# Fitting a helical minibinder to CheW

How can a helical protein sit against a surface where greasy side chains, acidic groups and backbone lie side by side? Covering hydrocarbon is favorable, but covering a polar group has a price unless it finds a partner. That is the problem posed by this site on the chemotaxis protein CheW from Aureliella helgolandensis.

All structures and outcomes here come from a prediction model, and real binding may differ.

The target: MQEHTVQLVTFELGAATLALDISAVQEISRNSQLTKVPHAPKYVRGIANLRGDVVTILNLHSHLGILANPATKESRILIIKDASETVGLWVDRVSDILPVQVRDLSPPPNNLQGISRTYVQGVFQANGKLILKIDLQNLLNCCHNHSPPAAALCL

The starting binder, 94 residues long: NKKLEELKKLIKKYVEKFVEKVKKLLNKEDTKLFEKKSYEIYDLVVKKFEENMKKLKLGKKHVEKAKRAFERLMRAFFNKFLAEHPESYKRLLQ

Here is the predicted structure of the unmutated complex.
Amino acid sequence: MQEHTVQLVTFELGAATLALDISAVQEISRNSQLTKVPHAPKYVRGIANLRGDVVTILNLHSHLGILANPATKESRILIIKDASETVGLWVDRVSDILPVQVRDLSPPPNNLQGISRTYVQGVFQANGKLILKIDLQNLLNCCHNHSPPAAALCL
Amino acid sequence: NKKLEELKKLIKKYVEKFVEKVKKLLNKEDTKLFEKKSYEIYDLVVKKFEENMKKLKLGKKHVEKAKRAFERLMRAFFNKFLAEHPESYKRLLQ
Repeated sequence: MQEHTVQLVTFELGAATLALDISAVQEISRNSQLTKVPHAPKYVRGIANLRGDVVTILNLHSHLGILANPATKESRILIIKDASETVGLWVDRVSDILPVQVRDLSPPPNNLQGISRTYVQGVFQANGKLILKIDLQNLLNCCHNHSPPAAALCL
Repeated sequence: NKKLEELKKLIKKYVEKFVEKVKKLLNKEDTKLFEKKSYEIYDLVVKKFEENMKKLKLGKKHVEKAKRAFERLMRAFFNKFLAEHPESYKRLLQ
């Protein structure tokens, strides 16, 4: 009998509770010093210094249909390893690290309170809350079908 | 770190150059020519960014990470401008 358990970091974007695999998270930062990039799409919150590297910080509330909140003392940056690059996700709050059995992940329902099912890998219940496990690859590769030529390698 | 602040200035400088050049195309070209010319500008801007970034004498690993961060920003802007082009917007609605 083989048990398939994953460790998920749970976090909040607005009223929604989301999760991703802890193995994708290199660290959780309190860095609030972001440099704005003029004219950037809303989902680019800025760029930040991380141990001598420049890291792009993404604000993904709008991709999920969630109203963005101002920064607070509880705001965090999840530093994510995405293929061969590092990117930051701005989140409103980090909650818990939860072990979850893979069989307890259900397909996302059709109605996720405005959140696109495209970005949700699965859902589960914990502590009386519905938690959305994010499909990180889809979320980070959310380039529209208008990809640049092959030199850009957008998809 | 002084080099890192110069790197952030360089990123902002070349993003602004890309924005300026591509905005001039938005109302002048059909979608295919807009995309072609925008890619030409993209390639030129990335090349010039890399040349000037290397003058900062960052370590090889840091140079590669900075290049990838810049390219992610450039892809974000490129896709934004494609969505803003009137003909591209009509195709999205189909």

A script picks the substitutions, and each trial modifies the running best.

## Along the binder's third helix

Could Y39Q+R72H+F78S loosen the binder's predicted grip? Binder Y39, on helix 2, and F78 rest against target P148, while binder R72 touches target T56 and forms salt bridges with D82 and E85. Yes, it loosens, and the model finds no convincing placement. Losing aromatic surface or arginine's charge could each explain it.

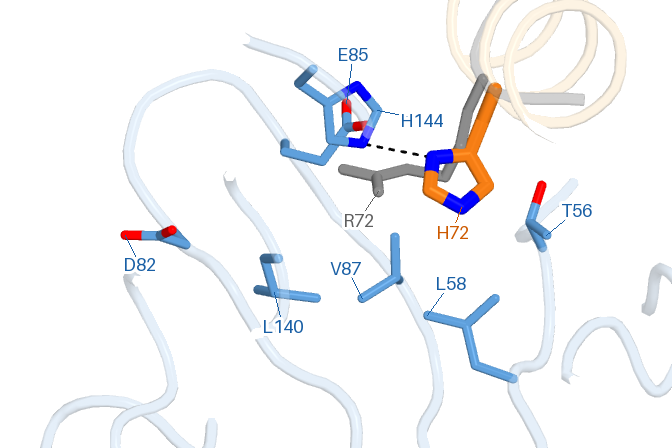
R72H near target T56, D82 and E85, with the old side chain gray, the new one orange and target residues blue. Dashes in these pictures mark polar contacts in a single prediction; the description keeps to bonds found in a majority of the models.

Binder R75 only grazes target E85 and C154. Does R75I send predicted binding up, down or nowhere? Down, with no reliable pose. Such faint contacts explain little, though positive charge may help near the target's acids.

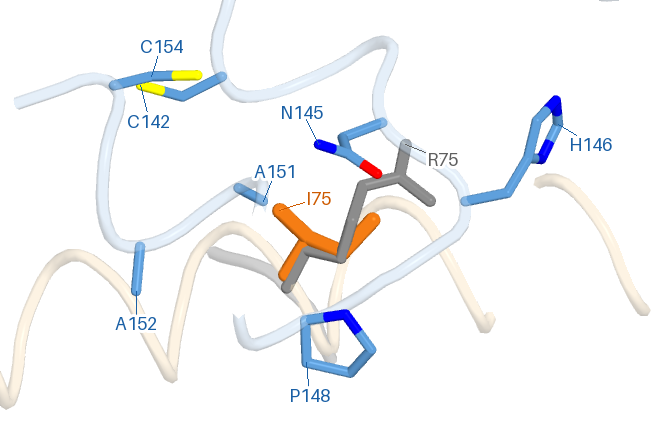
R75I near target H146, P148 and C154.

Binder A76 nestles against target P41 and Y43. What is the predicted outcome of A76K? Severely impaired binding, with no trustworthy placement. A long, charged lysine probably cannot fit where a methyl group sits.

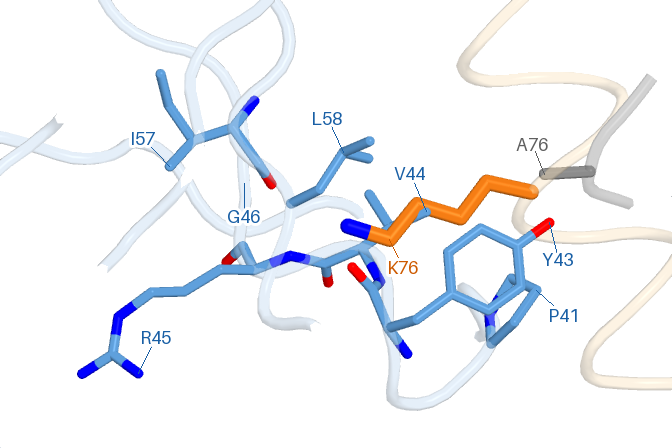
A76K, overlaid on the earlier design's pose, near target P41, Y43 and V44.

## Around the target's strands and loops

Does K8M+K65Q+Y89R make a better predicted binder? Binder K8, on helix 1, hydrogen-bonds to target T35 and touches I47 and N49. Binder K65, on helix 3, forms a salt bridge with target D53, and Y89, on helix 4, has no lasting contact.

Yes, a far better one, and it becomes the running best. Binder M8 lies against target I47, A48 and V54, a hydrophobic patch that plausibly suits methionine. Binder Q65 still touches target D53 and hydrogen-bonds to the backbone of V54 and T86, while R89 makes no lasting contact either. This trial alone cannot apportion the credit.

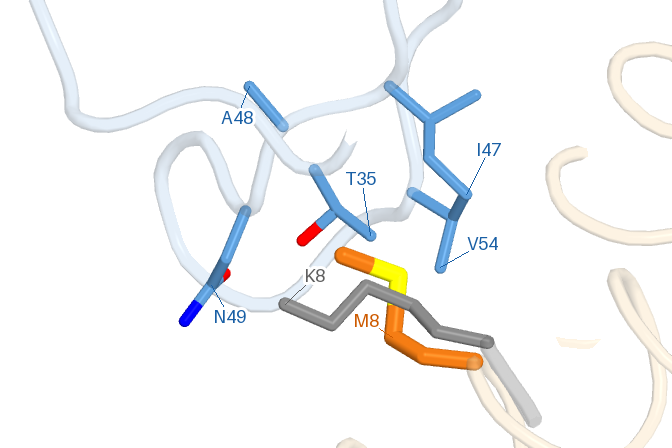
K8M near target I47, A48 and V54.

Does R72E+F77L+K80F cost anything in predicted binding? Binder R72 pairs with the target's acids, F77 covers target V37, H39 and A40, and K80 touches target P41 and hydrogen-bonds to the backbone of H39. Yes, a great deal, and no dependable pose emerges. Glutamate facing acids, a smaller hydrophobic group and a lost hydrogen-bond donor are all suspects.

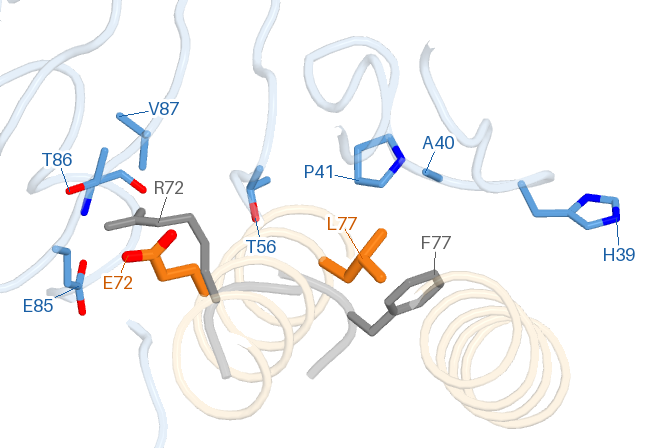
R72E and F77L near target H39, A40, T56 and E85.

Could Q65K, which replaces the glutamine bonded to the backbone of target V54 and T86, weaken the modelled grip? Yes, greatly. The restored lysine regains its salt bridge with target D53 but loses those backbone bonds. This isolates glutamine's value, which probably comes from an amide that can both donate and accept hydrogen bonds.

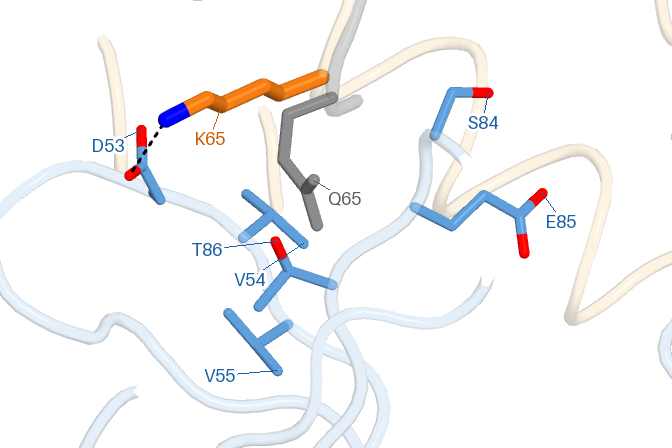
Q65K near target D53, V54 and T86.

Binder L4 touches target N49, A76 meets target P41 and Y43, and F78 now rests on target L153. Is predicted binding up, down or flat with L4F+A76P+F78Y? Far down. Binder F4 adds target A48 and V54, P76 adds V44, and Y78 moves to P149, but binder R72 and L73 lose target T56 and I47, respectively. Proline may distort helix 3, though the effects are entangled.

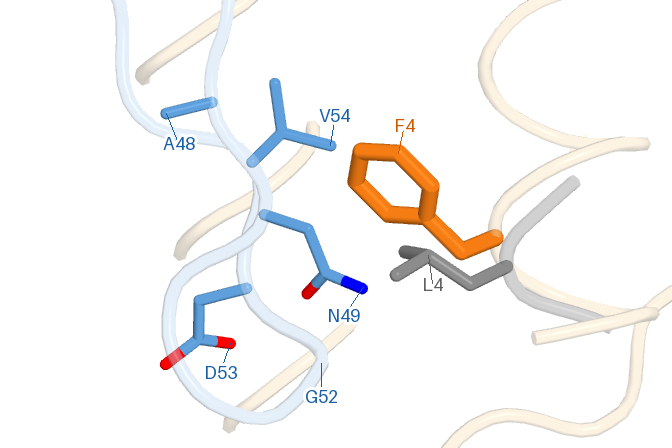
L4F near target A48, N49 and V54.

What is the predicted effect of L4I alone, where the binder's leucine touches target N49? Improved binding, giving a new running best. Isoleucine reaches target G52, D53 and V54 as well as N49. The two side chains are isomers, so the gain probably comes from shape.

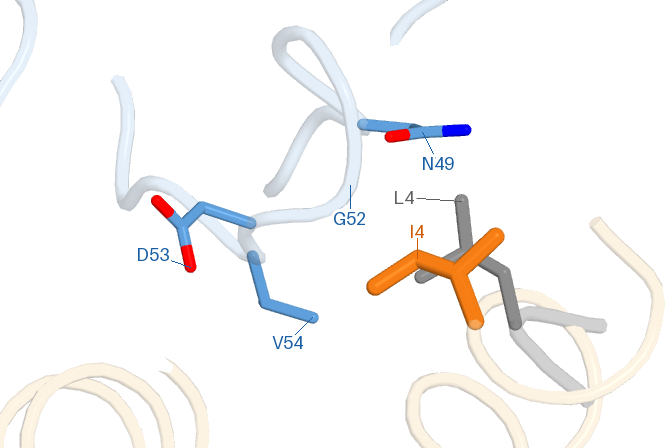
L4I near target N49, G52, D53 and V54.

Binder R75 now leans on target C143. Does R75E make a better predicted binder? No, a much worse one. Glutamate loses that contact and merely brushes target H146. Both isoleucine and glutamate remove arginine's reach and positive charge, and glutamate may also be repelled by the target's acids.

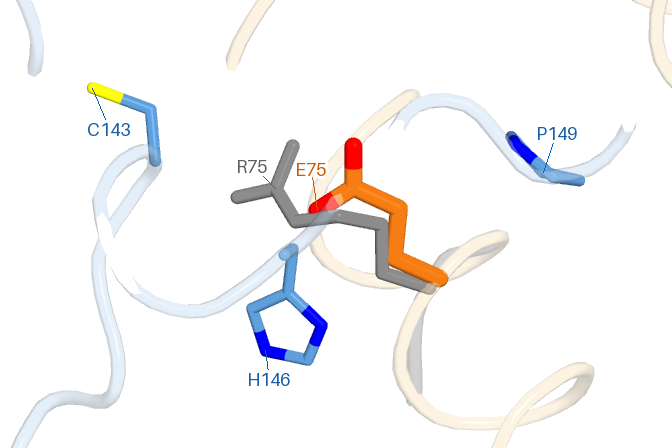
R75E near target C143, H146 and P149.

Does L7I, where the binder's leucine rests against target V54, carry a predicted cost? Yes, binding weakens. Isoleucine still meets V54, but binder I4 loses target D53 and V54. Branching close to the backbone may nudge this end of helix 1 out of position.

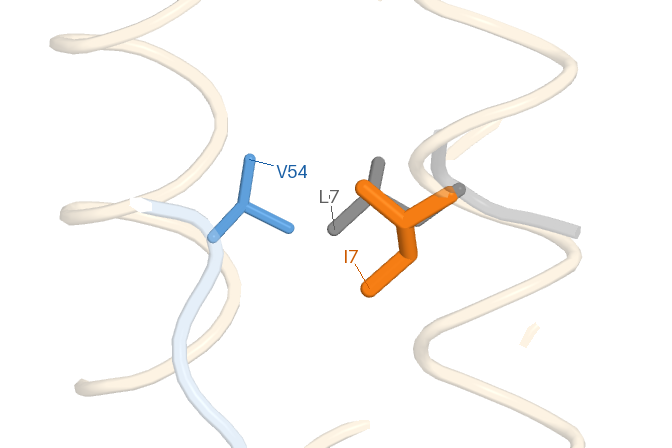
L7I beside target V54.

Could A76P alone, replacing the binder's alanine against target P41 and Y43, loosen the predicted grip? Yes, sharply. Proline keeps those neighbors, but the binder shifts, and its L7 and I11 leave target V54. Proline lacks the backbone NH that a helix uses for hydrogen bonding, so distortion is a likely cause.

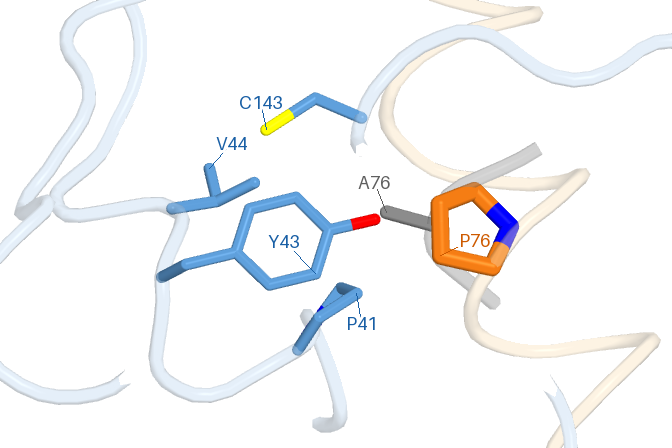
A76P near target P41, Y43 and V44.

## The polar rim and the target's tail

Binder K12 touches target T35, H62 hydrogen-bonds to target D53, and R68 hydrogen-bonds to target S84 and touches E85. Which way does K12D+H62K+R68K move predicted binding, if at all? Down. Binder D12 only skims target P38, K62 bonds to the backbone of target G52 and pairs with D53, and K68 keeps arginine's partners. Binder I4 loses target D53 and V54, which may outweigh the new salt bridge, but no single substitution can be blamed.

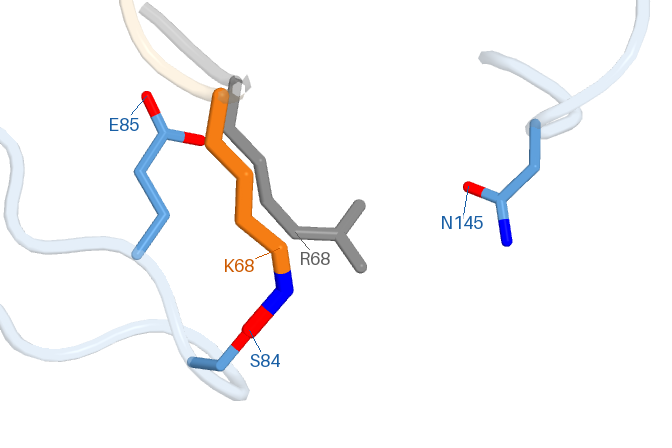
R68K near target S84 and E85.

What outcome is predicted for K12Q, where the binder's lysine touches target T35? Essentially unchanged binding, so the running best stays. Glutamine hydrogen-bonds to the backbone of target K36 instead, apparently an even trade that needs no positive charge.

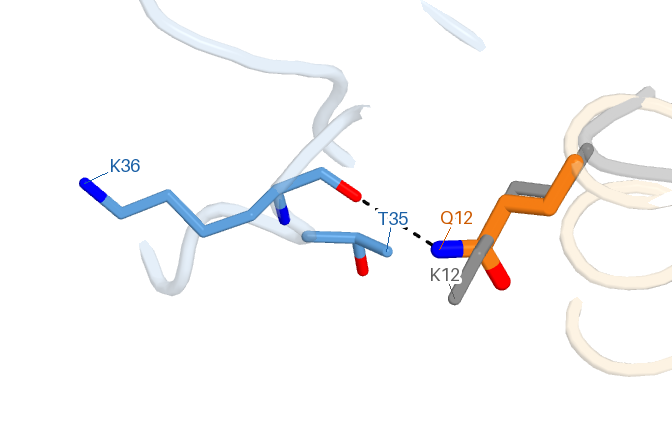
K12Q near target T35 and K36.

Does Q65R+A76F+K80Y make a better predicted binder? Binder Q65 bonds to the backbone of target V54 and T86, A76 meets target P41 and Y43, and K80 bonds to the backbone of target H39.

No, a far worse one, and the pose shifts. Binder R65 forms a salt bridge with target D53, F76 reaches target Y43, V44 and L58, and Y80 touches only target P41. The backbone bonds from positions 65 and 80 vanish, and phenylalanine may crowd the site, so several causes are possible.

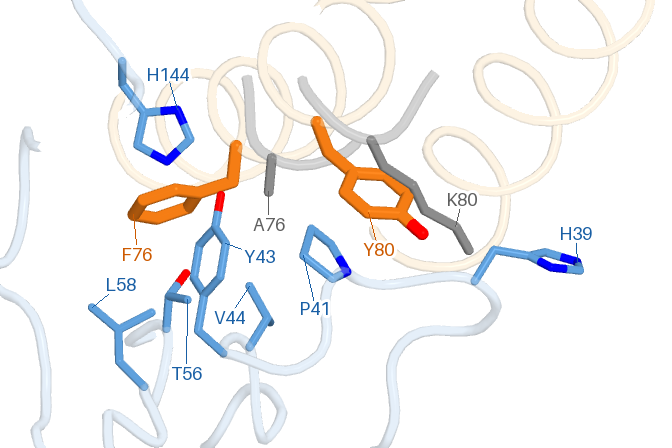
A76F and K80Y near target H39, P41, Y43 and L58.

Binder N79, on helix 3, lightly brushes P149 and C154 in the target's C-terminal tail. Does N79A cost any predicted binding? Yes, some is lost. Alanine touches target A152, and binder Y39, L82 and L92 also gain tail contacts, which leaves the decline unexplained.

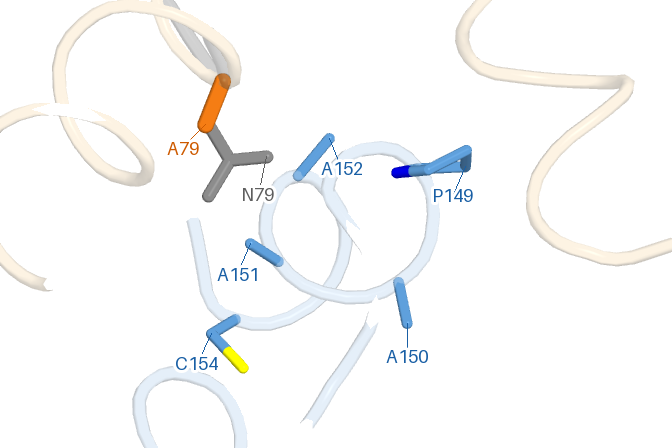
N79A near target P149, A152 and C154.

Could L82W weaken the modelled grip, given that binder L82 has no persistent target contact? No, it stays about the same, and leucine is kept. Tryptophan reaches target A150, but touching a probably mobile tail seems to add little.

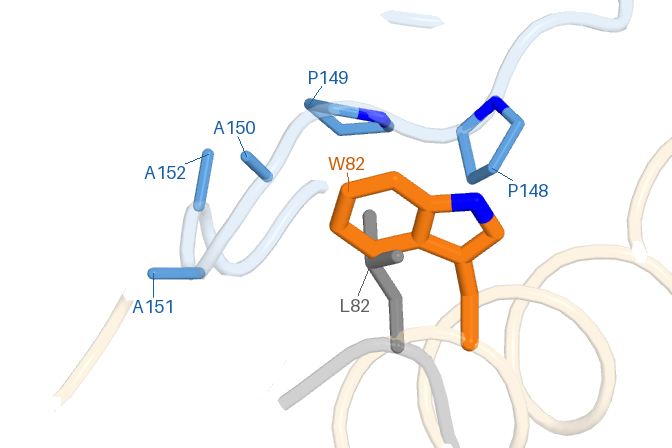
L82W near target P149, A150 and A151.

## The loop around target H39

Binder V15 grazes target V37, A69 skims target V54, T56 and E85, and F77 covers target V37, H39 and A40. Does V15M+A69Y+F77L leave predicted binding higher, lower or level? Much lower, with no credible placement. Larger side chains at 15 and 69 may crowd the interface, while leucine may cover the loop poorly. F77L is never tested alone, so its share is uncertain.

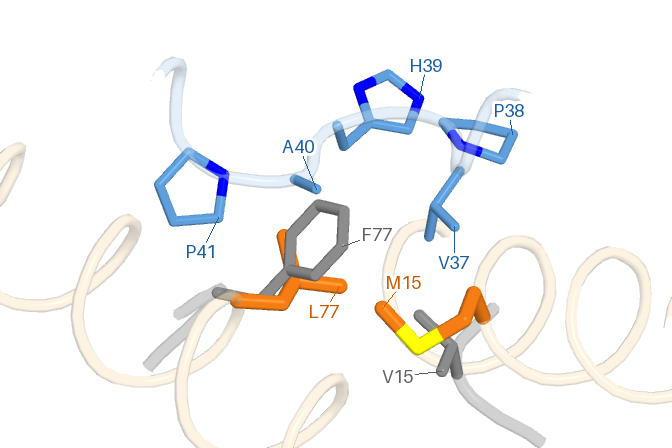
F77L and V15M near target V37, H39 and A40.

## What this target wants

The best design overall carries L4I+K8M+K65Q+Y89R. It is predicted to bind far better than the start, with a confidently modelled interface.

Its sequence: NKKIEELMKLIKKYVEKFVEKVKKLLNKEDTKLFEKKSYEIYDLVVKKFEENMKKLKLGKKHVEQAKRAFERLMRAFFNKFLAEHPESRKRLLQ

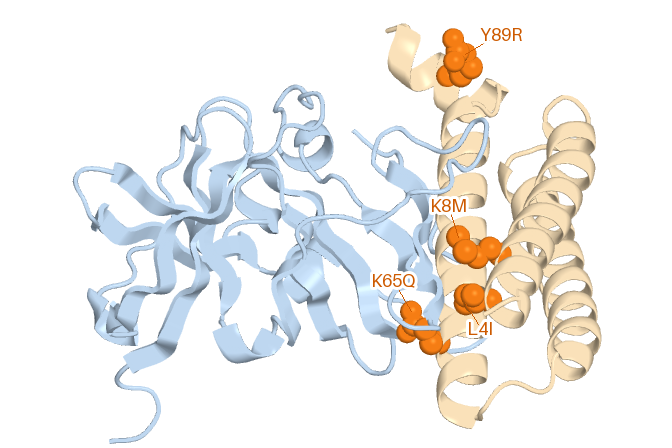
The final complex, with the target pale blue, the binder pale orange and side chains that differ from the start as orange spheres.

On the binder's first helix, the predictions favor hydrophobic side chains around target I47 and V54: I4, L7, M8 and I11. Shape matters, with isoleucine preferred at 4 and leucine at 7. Position 12 accepts lysine or glutamine.

On the third helix, they favor glutamine at 65 to bond with the target's backbone, small, helix-friendly alanine at 76 against target P41 and Y43, arginine at 75 and asparagine at 79. Binder H62, R68 and R72 supply polar partners for target D53, S84, D82 and E85, while aromatic F77 and the amine of K80 engage the loop around target H39. Support for these last five is weaker, since they change only alongside other substitutions.

The predictions argue against lysine or proline at binder position 76, isoleucine or glutamate at 75, and trading the backbone bonds at 65 for a salt bridge. Extra contact with the target's tail brings no predicted gain in these trials.